# Reading a nanobody interface on a viral tail protein

The target is a tail protein from a viral metagenome, and the sequence used here may be just one domain of it. The site is a surface of beta strands and adjoining loops, with aromatic, aliphatic and charged side chains close together.

Target sequence: MATYQIGETVICSITVKDSDGALQNAATSMNVAISRYFPAASIIVAGTTAMTGGGSAGAYSYDFASAGNIAGKYRITYTAVDGTRTTIQDDEFELD

The binder is a 117-residue nanobody with three variable loops, CDR1, CDR2 and CDR3.

Starting nanobody: QVQLAESGGGLVQPGGSLRLSCSASGGDFRILVMGWYRQAPGKQRELVASISNFRSGSTNYADSVKGRFTISRDNVEKRVYLEMNNLKPEDTAVYYCNALDILGEYWGQGTQVTVSS

Predicted structure:
């Protein structure tokens, strides 16, 4: 689990691939959510938040400015929608 | 929508044990971060323990309960448990099950735990 100081920018990035493993953009949407799950649960970035990307096939990012948040453990959730298919992947980080 | 139901509260003597259970229905249990909170009279609701299912899964505990309480989850039955051992009068509170997904939080109605001789 990566650890950041409060005030740092946490760069959330992910690569999207097709069923053959080739890089491709999400056809419908590519969203990110950030929530704190410890010491108390809170939604920080709502899961309808679009990521920046698709210029390079399949590459997406979101810059999370951590200022104003408390120390704790955070979840990143990536949601890619490609037609009727939805792919979800999680990551996590800690703020000190 | 996720619906949560707690059970297992009651009256117990100091040093005793209780096991709380929370059943979840609706939503996708696999992506939920589940937790137990408690609220004593005149105090703010506080996190007791949380458990996730992402990566290798992780458990987190409030300092006041470490070594005494154990959170666990059953992904097949969609249940979360809090095993409380060596209970103390200061553990007296209403205990709430909590679930967190990517869009919101969900709460159970609470179950009373009373530790008194």
């Amino acid at each position: 689990m990566a650890t950041y100081q409060i005030g740092e920018t946490v760069i959330c990035s992910i690569t999207v691939k097709d069923s053959d493993g080739a890089l491709q953009n999400a056809a419908t949407s590519m969203n990110v959510a950030i929530s704190r799950y410890f010491p108390a649960a809170s939604i920080i970035v709502a899961g309808t938040t679009a990521m920046t990307g698709g210029g390079s096939a399949g590459a997406y990012s979101y810059d999370f400015a951590s200022a104003g948040n408390i120390a704790g453990k955070y979840r990143i959730t990536y949601t890619a929608v490609d037609g009727t298919r939805t792919t979800i992947q999680d990551d996590e980080f800690e703020l000190d | 929508q996720v619906q949560l139901a707690e059970s297992g509260g009651g009256l117990v003597q100091p040093g005793g044990s209780l096991r709380l259970s929370c059943s979840a229905s609706g939503g996708d249990f696999r992506i939920l971060v589940m937790g137990w909170y408690r609220q004593a009279p005149g105090k703010q609701r506080e996190l007791v323990a949380s458990i996730s299912n992402f990566r290798s899964g992780s458990t987190n505990y409030a300092d006041s309960v470490k070594g005494r309480f154990t959170i666990s989850r059953d992904n097949v039955e969609k249940r979360v448990y809090l095993e409380m051992n060596n209970l103390k009068p200061e553990d007296t509170a209403v205990y709430y099950c909590n679930a967190l997904d990517i869009l919101g939080e969900y709460w159970g109605q609470g179950t009373q735990v009373t530790v008194s001789s």

Residues are numbered sequentially along each chain, not by an antibody scheme. Every substitution is in the binder, and each round is compared with the running best. All structures and binding effects here are predicted by computer, not measured at the bench.

## Round 1: Leu103 to Val and Gly104 to Thr

These CDR3 substitutions give a predicted gain. The starting design has no reliable placement on the target, but now Val103 rests against target Gly47 and Thr104 grazes target Ile43. Both new residues are beta-branched and may stiffen the loop, though their effects cannot be separated. This becomes the running best.

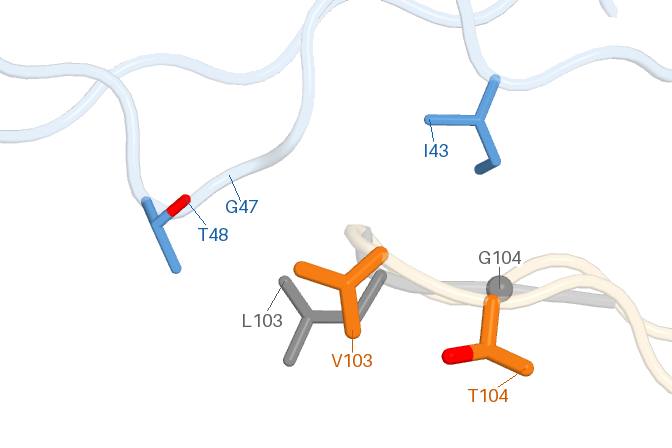
Leu103 to Val and Gly104 to Thr near target Ile43, Gly47 and Thr48, with old side chains gray, new ones orange and target residues blue. Only one of the repeated predictions is pictured each time, with dashes for its possible hydrogen bonds; a bond that most other predictions lack is treated as absent in the text.

## Round 2: Val33 to Ile and Ile102 to Asp

The prediction is essentially unchanged, so neither is kept. In CDR1, Ile33 sits against target Tyr37 and Arg75 as valine does. In CDR3, Asp102 gives up isoleucine's packing with target Ala33 and Thr77, but still touches target Gly47 and keeps the hydrogen bond between their backbones, which needs no particular side chain.

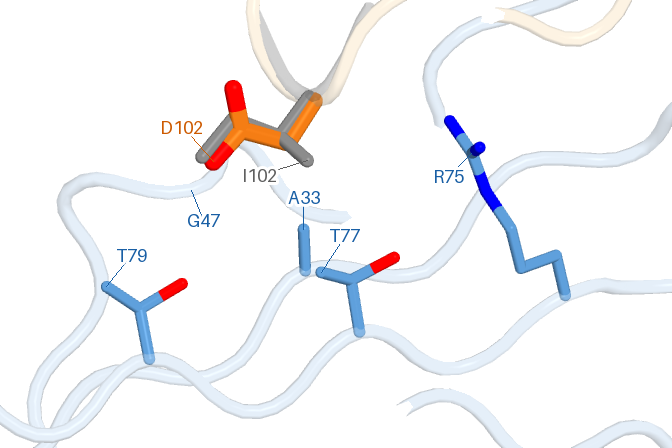
Ile102 to Asp, with target Ala33, Gly47, Arg75, Thr77 and Thr79.

## Round 3: Ser50 to Leu and Arg55 to Gly

A large predicted loss follows these CDR2 substitutions, and the binder no longer docks convincingly. Ser50 only brushes target Tyr37 and Phe38, while Arg55 has no consistent partner. Leucine might crowd the interface, or glycine might loosen the loop.

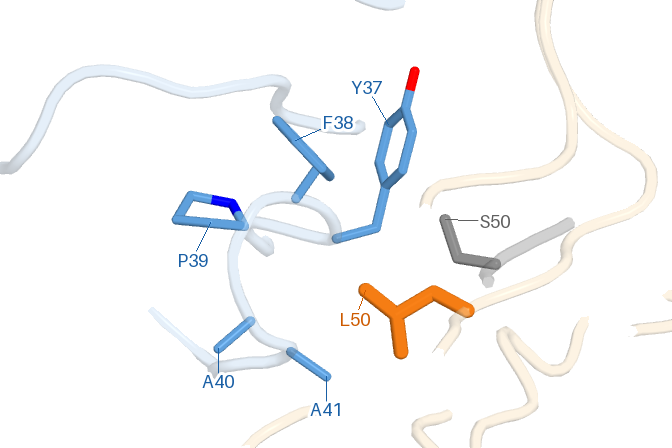
Ser50 to Leu, with target Tyr37 through Ala41.

## Round 4: Leu32 to Val and Asn98 to Tyr

This pair brings a large predicted loss, with no dependable placement. In the running best, CDR1's Leu32 lightly touches target Arg75 and CDR3's Asn98 lightly touches target Ala41. Such faint contacts do not explain the result.

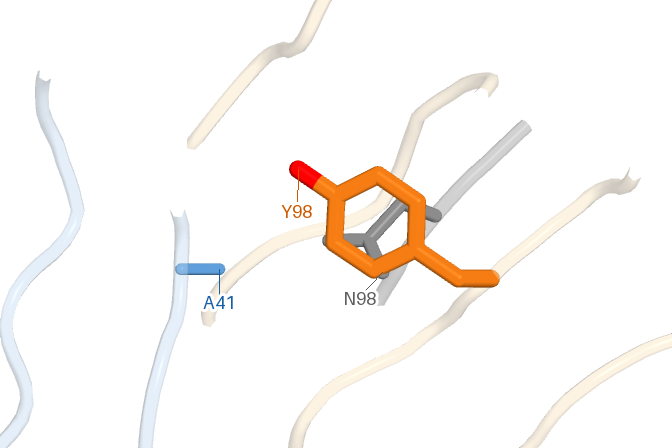
Asn98 to Tyr beside target Ala41.

## Round 5: Asn98 to Arg and Val103 to Asn

The result is a large predicted loss and an uncertain binding position. Arginine puts a long, positive side chain where Asn98 skims target Ala41, and asparagine replaces the nonpolar valine against target Gly47. Either could be responsible.

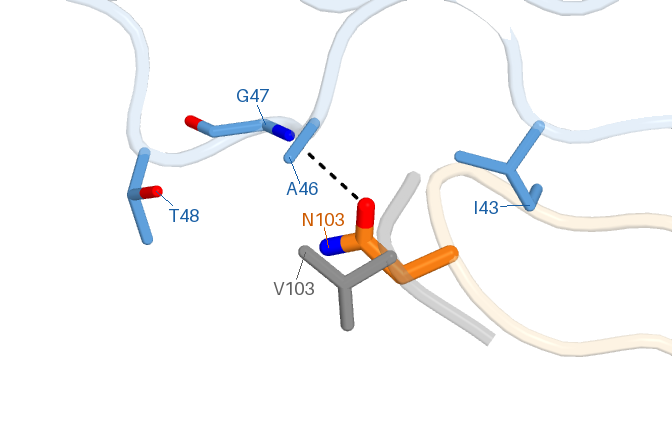
Val103 to Asn, with target Ile43, Ala46, Gly47 and Thr48.

## Round 6: Ser52 to Phe and Val103 to Thr

Here there is a predicted loss, and the docking becomes unreliable. Phenylalanine adds a ring where CDR2's Ser52 just reaches target Glu92. Threonine keeps valine's shape but brings a hydroxyl to the contact with target Gly47. Crowding and added polarity are both plausible causes.

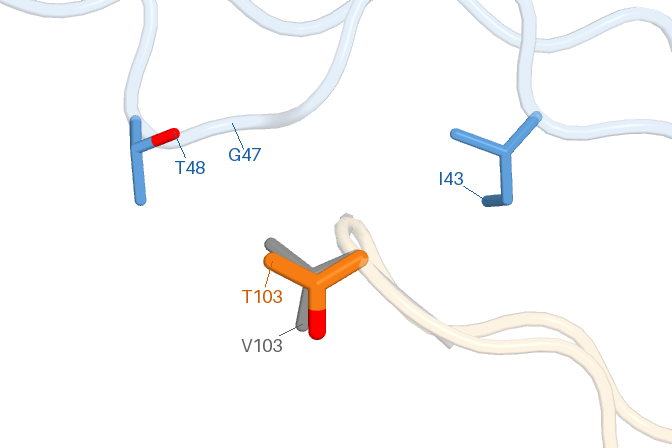
Val103 to Thr, with target Ile43, Gly47 and Thr48.

## Round 7: Asn53 to Asp

This single CDR2 substitution causes a predicted loss. Asn53 hydrogen-bonds to target Arg75 and Asp90, whereas the variant has no settled placement. An amide can both accept and donate hydrogen bonds. Aspartate might suit the arginine, but it cannot donate to Asp90 and probably repels it.

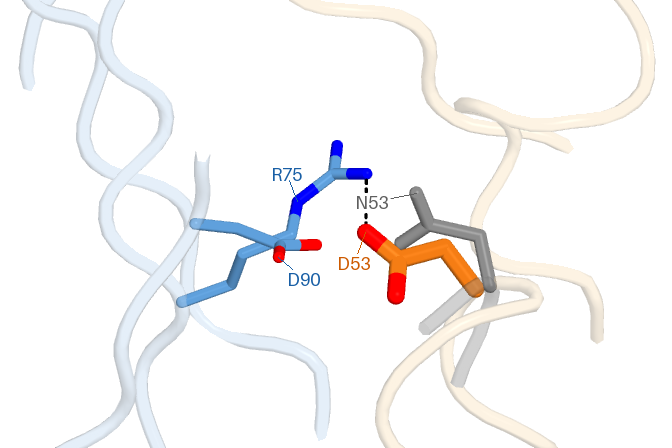
Asn53 to Asp, with target Arg75 and Asp90.

## Round 8: Ile31 to Asn and Ser58 to Trp

Together these produce a large predicted loss, leaving the complex ill-defined. CDR1's Ile31 lies against target Ile88 and hydrogen-bonds through its backbone to target Arg75. Asparagine may weaken that hydrophobic contact, or tryptophan may be too big where CDR2's Ser58 grazes target Tyr37 and Glu92.

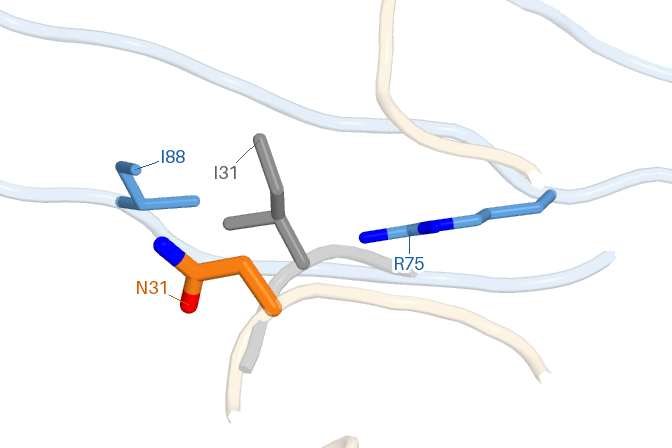
Ile31 to Asn, with target Arg75 and Ile88.

## Round 9: Val33 to Asp

There is no clear predicted gain or loss, and valine stays. Its packing against target Tyr37 and Arg75 gives way to light contact with target Tyr37 and Ala41. Binder Ile31 loses both its contacts, and the binder's own Tyr37 loses a hydrogen bond to the backbone of target Ala41.

In exchange, binder Leu47 meets target Ala40, binder Ser50 hydrogen-bonds to the backbone of target Pro39, and binder Ser52 leans on target Tyr37. The new contacts apparently offset the old.

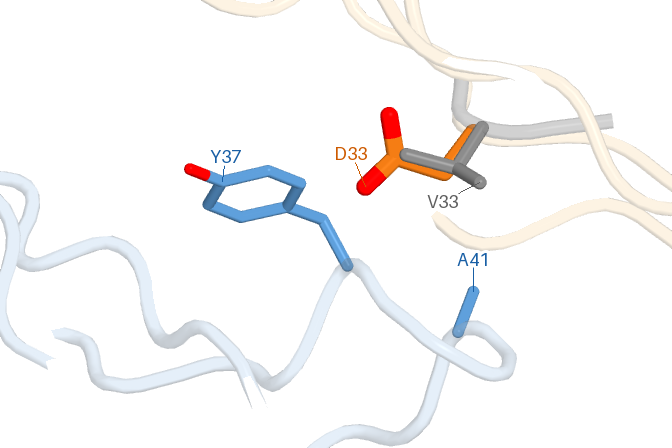
Val33 to Asp near target Tyr37 and Ala41, with the old binder laid onto the new pose.

## Round 10: Ile102 to Trp

Tryptophan leads to a large predicted loss. Ile102 fits against target Ala33, Gly47 and Thr77, but the variant cannot be placed with confidence. The double ring is probably too bulky and may disrupt the backbone hydrogen bond to Gly47.

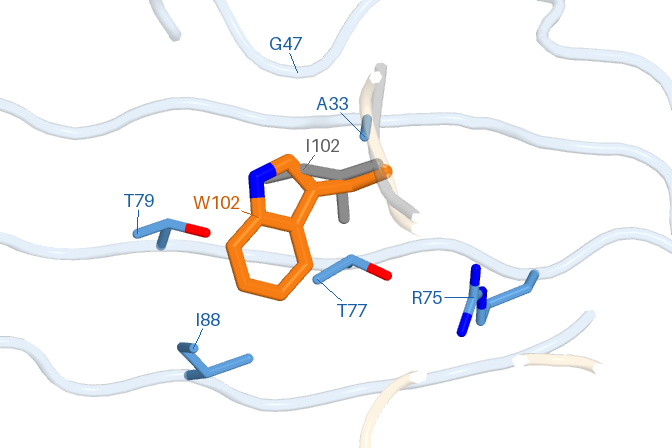
Ile102 to Trp, with target Ala33, Gly47, Arg75, Thr77, Thr79 and Ile88.

## Round 11: Val33 to Phe and Asp101 to Leu

The outcome is a large predicted loss, without a credible docking. Both positions meet target Arg75: Val33 by packing and CDR3's Asp101 by a backbone hydrogen bond. The ring may crowd that arginine, or removing the nearby negative charge may be costly.

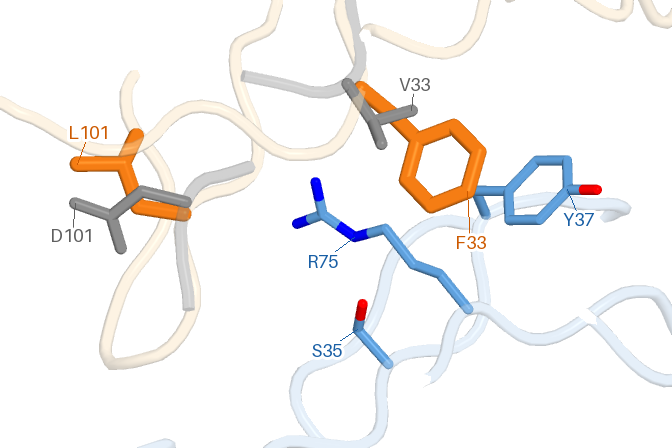
Val33 to Phe and Asp101 to Leu near target Ser35, Tyr37 and Arg75, with the variant laid onto the earlier design's pose.

## Round 12: Asn98 to Arg and Ile102 to Val

A large predicted loss results, and the binding position is unresolved. Valine has less reach toward target Ala33 and Thr77, yet aspartate was tolerated there in round 2. Suspicion therefore leans toward Arg98, near target Ala41 and shared with round 5, although neither round isolates it.

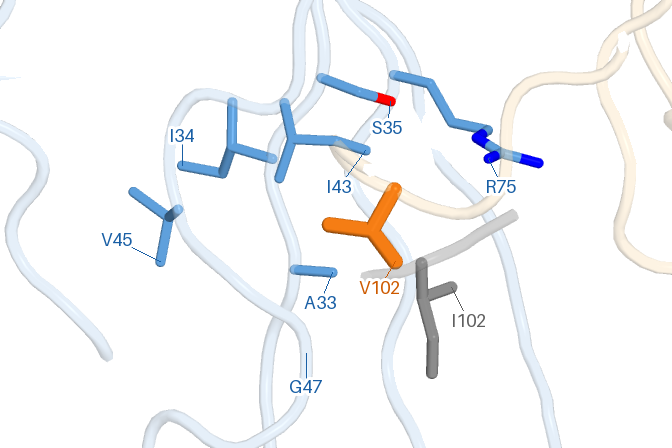
Ile102 to Val near target Ala33, Ser35, Gly47 and Arg75, with the variant laid onto the earlier design's pose.

## Round 13: Ile102 to Leu

Leucine delivers a large predicted gain and joins the running best. It keeps the packing with target Ala33 and Thr77 and the backbone bond to target Gly47, though it no longer packs against that glycine. Binder Val103 gains contact with target Ala46, while binder Leu100 loses contact with target Ser35 and its backbone bond to target Arg75.

Moving the branch point one carbon outward may let CDR3 settle more comfortably. The contacts alone do not explain so large a gain.

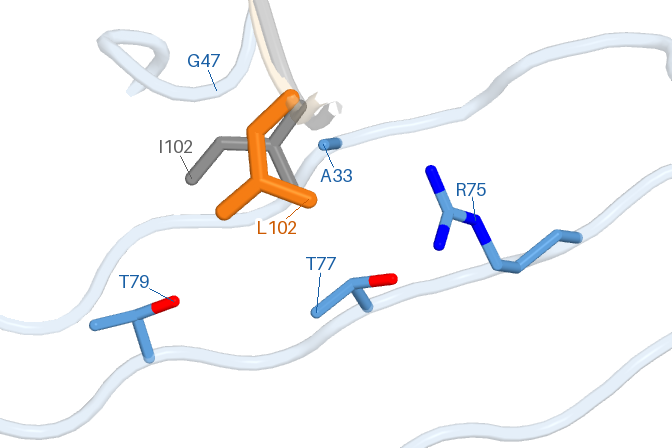
Ile102 to Leu, with target Ala33, Gly47, Arg75, Thr77 and Thr79.

## Round 14: Val33 to Trp and Leu100 to Ile

This combination gives a large predicted loss. Trp33 extends valine's contacts to target Asp90 and Glu92. Ile100 keeps leucine's contacts with target Ala41 and Ile43, adding target Ser35 and a backbone bond to target Arg75, and binder Tyr37 reaches target Ala40.

However, binder Phe54 comes away from target Arg75 and Glu92, and binder Asp101 loses its bond to that arginine. Tryptophan may be displacing better contacts, but Ile100 could share the blame.

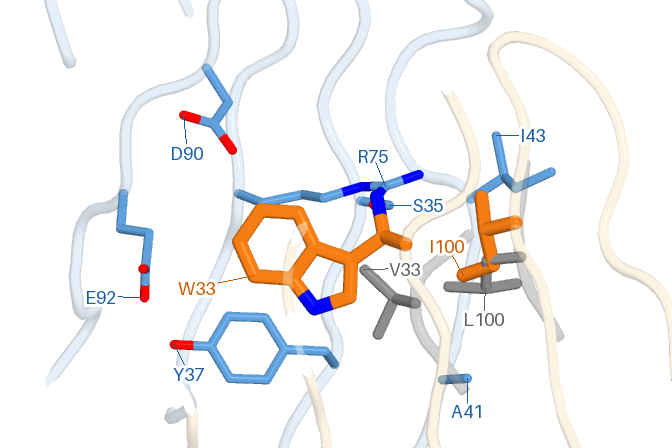
Val33 to Trp and Leu100 to Ile, with target Ser35, Tyr37, Ala41, Ile43, Arg75, Asp90 and Glu92.

## Round 15: Leu100 to Val

Valine comes with a predicted loss. It still touches target Ile43 and gains a backbone bond to target Arg75, but no longer packs against target Ala41. Since Ile100 also forms that bond in a losing variant, leucine's length and shape seem to matter more.

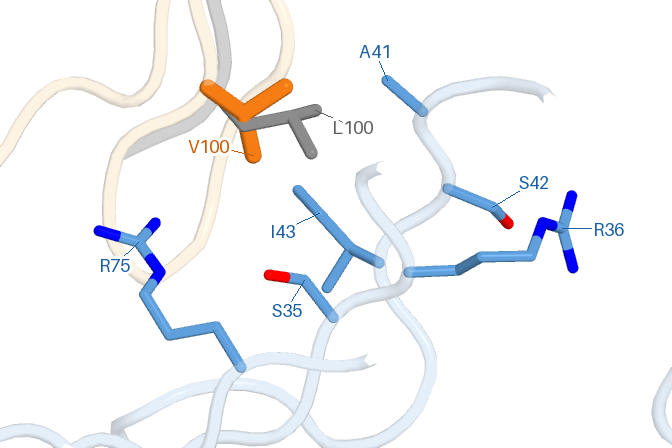
Leu100 to Val, with target Ser35, Ala41, Ile43 and Arg75.

## Round 16: Leu32 to Asn

The substitution yields a large predicted loss. Asn32 grazes target Arg75, as leucine does, and also target Thr77. Its neighbors change more: binder Ile31 and Val33 lose their bond and packing, respectively, with that arginine, and binder Asn53 loses its bond to target Asp90. Only binder Arg30 gains a contact, with target Ile88. Leu32 probably holds CDR1 in shape, which would also fit round 4.

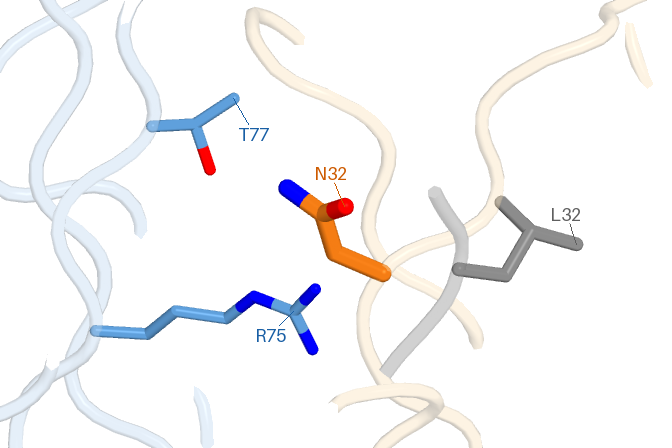
Leu32 to Asn, with target Arg75 and Thr77.

## Round 17: Ser58 to Val and Asn98 to Glu

These substitutions earn a predicted gain and are both kept. Position 58 has no consistent target contact before or after, and Glu98 skims target Ala41 just as asparagine does. Binder Phe54 newly packs against target Tyr37. The effect looks indirect and cannot be assigned to either substitution.

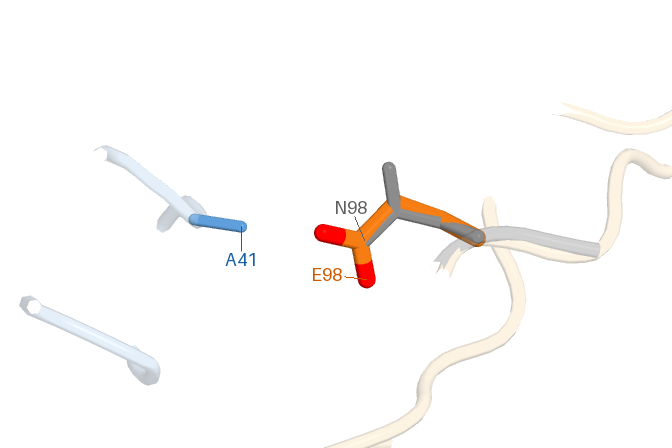
Asn98 to Glu beside target Ala41.

## The final design

The best design overall carries Val58, Glu98, Leu102, Val103 and Thr104. It shows a large predicted gain over the start and has a confidently modelled interface.

Final nanobody: QVQLAESGGGLVQPGGSLRLSCSASGGDFRILVMGWYRQAPGKQRELVASISNFRSGVTNYADSVKGRFTISRDNVEKRVYLEMNNLKPEDTAVYYCEALDLVTEYWGQGTQVTVSS

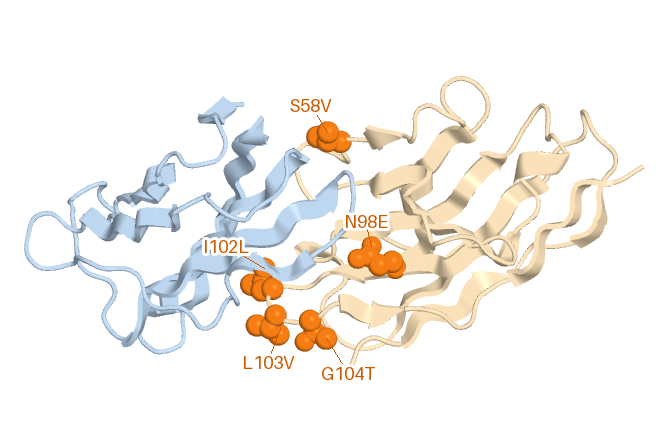
The final complex, with the target pale blue, the binder pale orange and side chains that differ from the start as orange spheres.

## What this target wants from a binder

The predictions favor a binder that surrounds target Arg75, with backbone hydrogen bonds from Ile31 and Asp101 and packing from Val33 and Phe54, both of which also meet target Tyr37. Binder position 53 prefers an amide bridging target Arg75 and Asp90, and binder Arg55 forms a salt bridge with target Glu92. In the framework, untested here, binder Tyr37 bonds to target Ala41, Leu47 covers target Phe38 and Pro39, and Asn60 engages target Phe38 and Lys73.

In CDR3, the predictions favor medium-sized aliphatic side chains: Leu100 against target Ala41 and Ile43, Val103 against target Ala46 and Gly47, and especially Leu102 against target Ala33 and Thr77, its backbone bonded to Gly47. Binder Leu32 is worth preserving despite its faint contact.

Single substitutions argue against Asn32, Asp53, Val100 and Trp102 in the binder. Paired ones suggest, less firmly, avoiding aromatics at 33, arginine or tyrosine at 98, polar residues at 31 and 103, and bulky replacements for the CDR2 serines.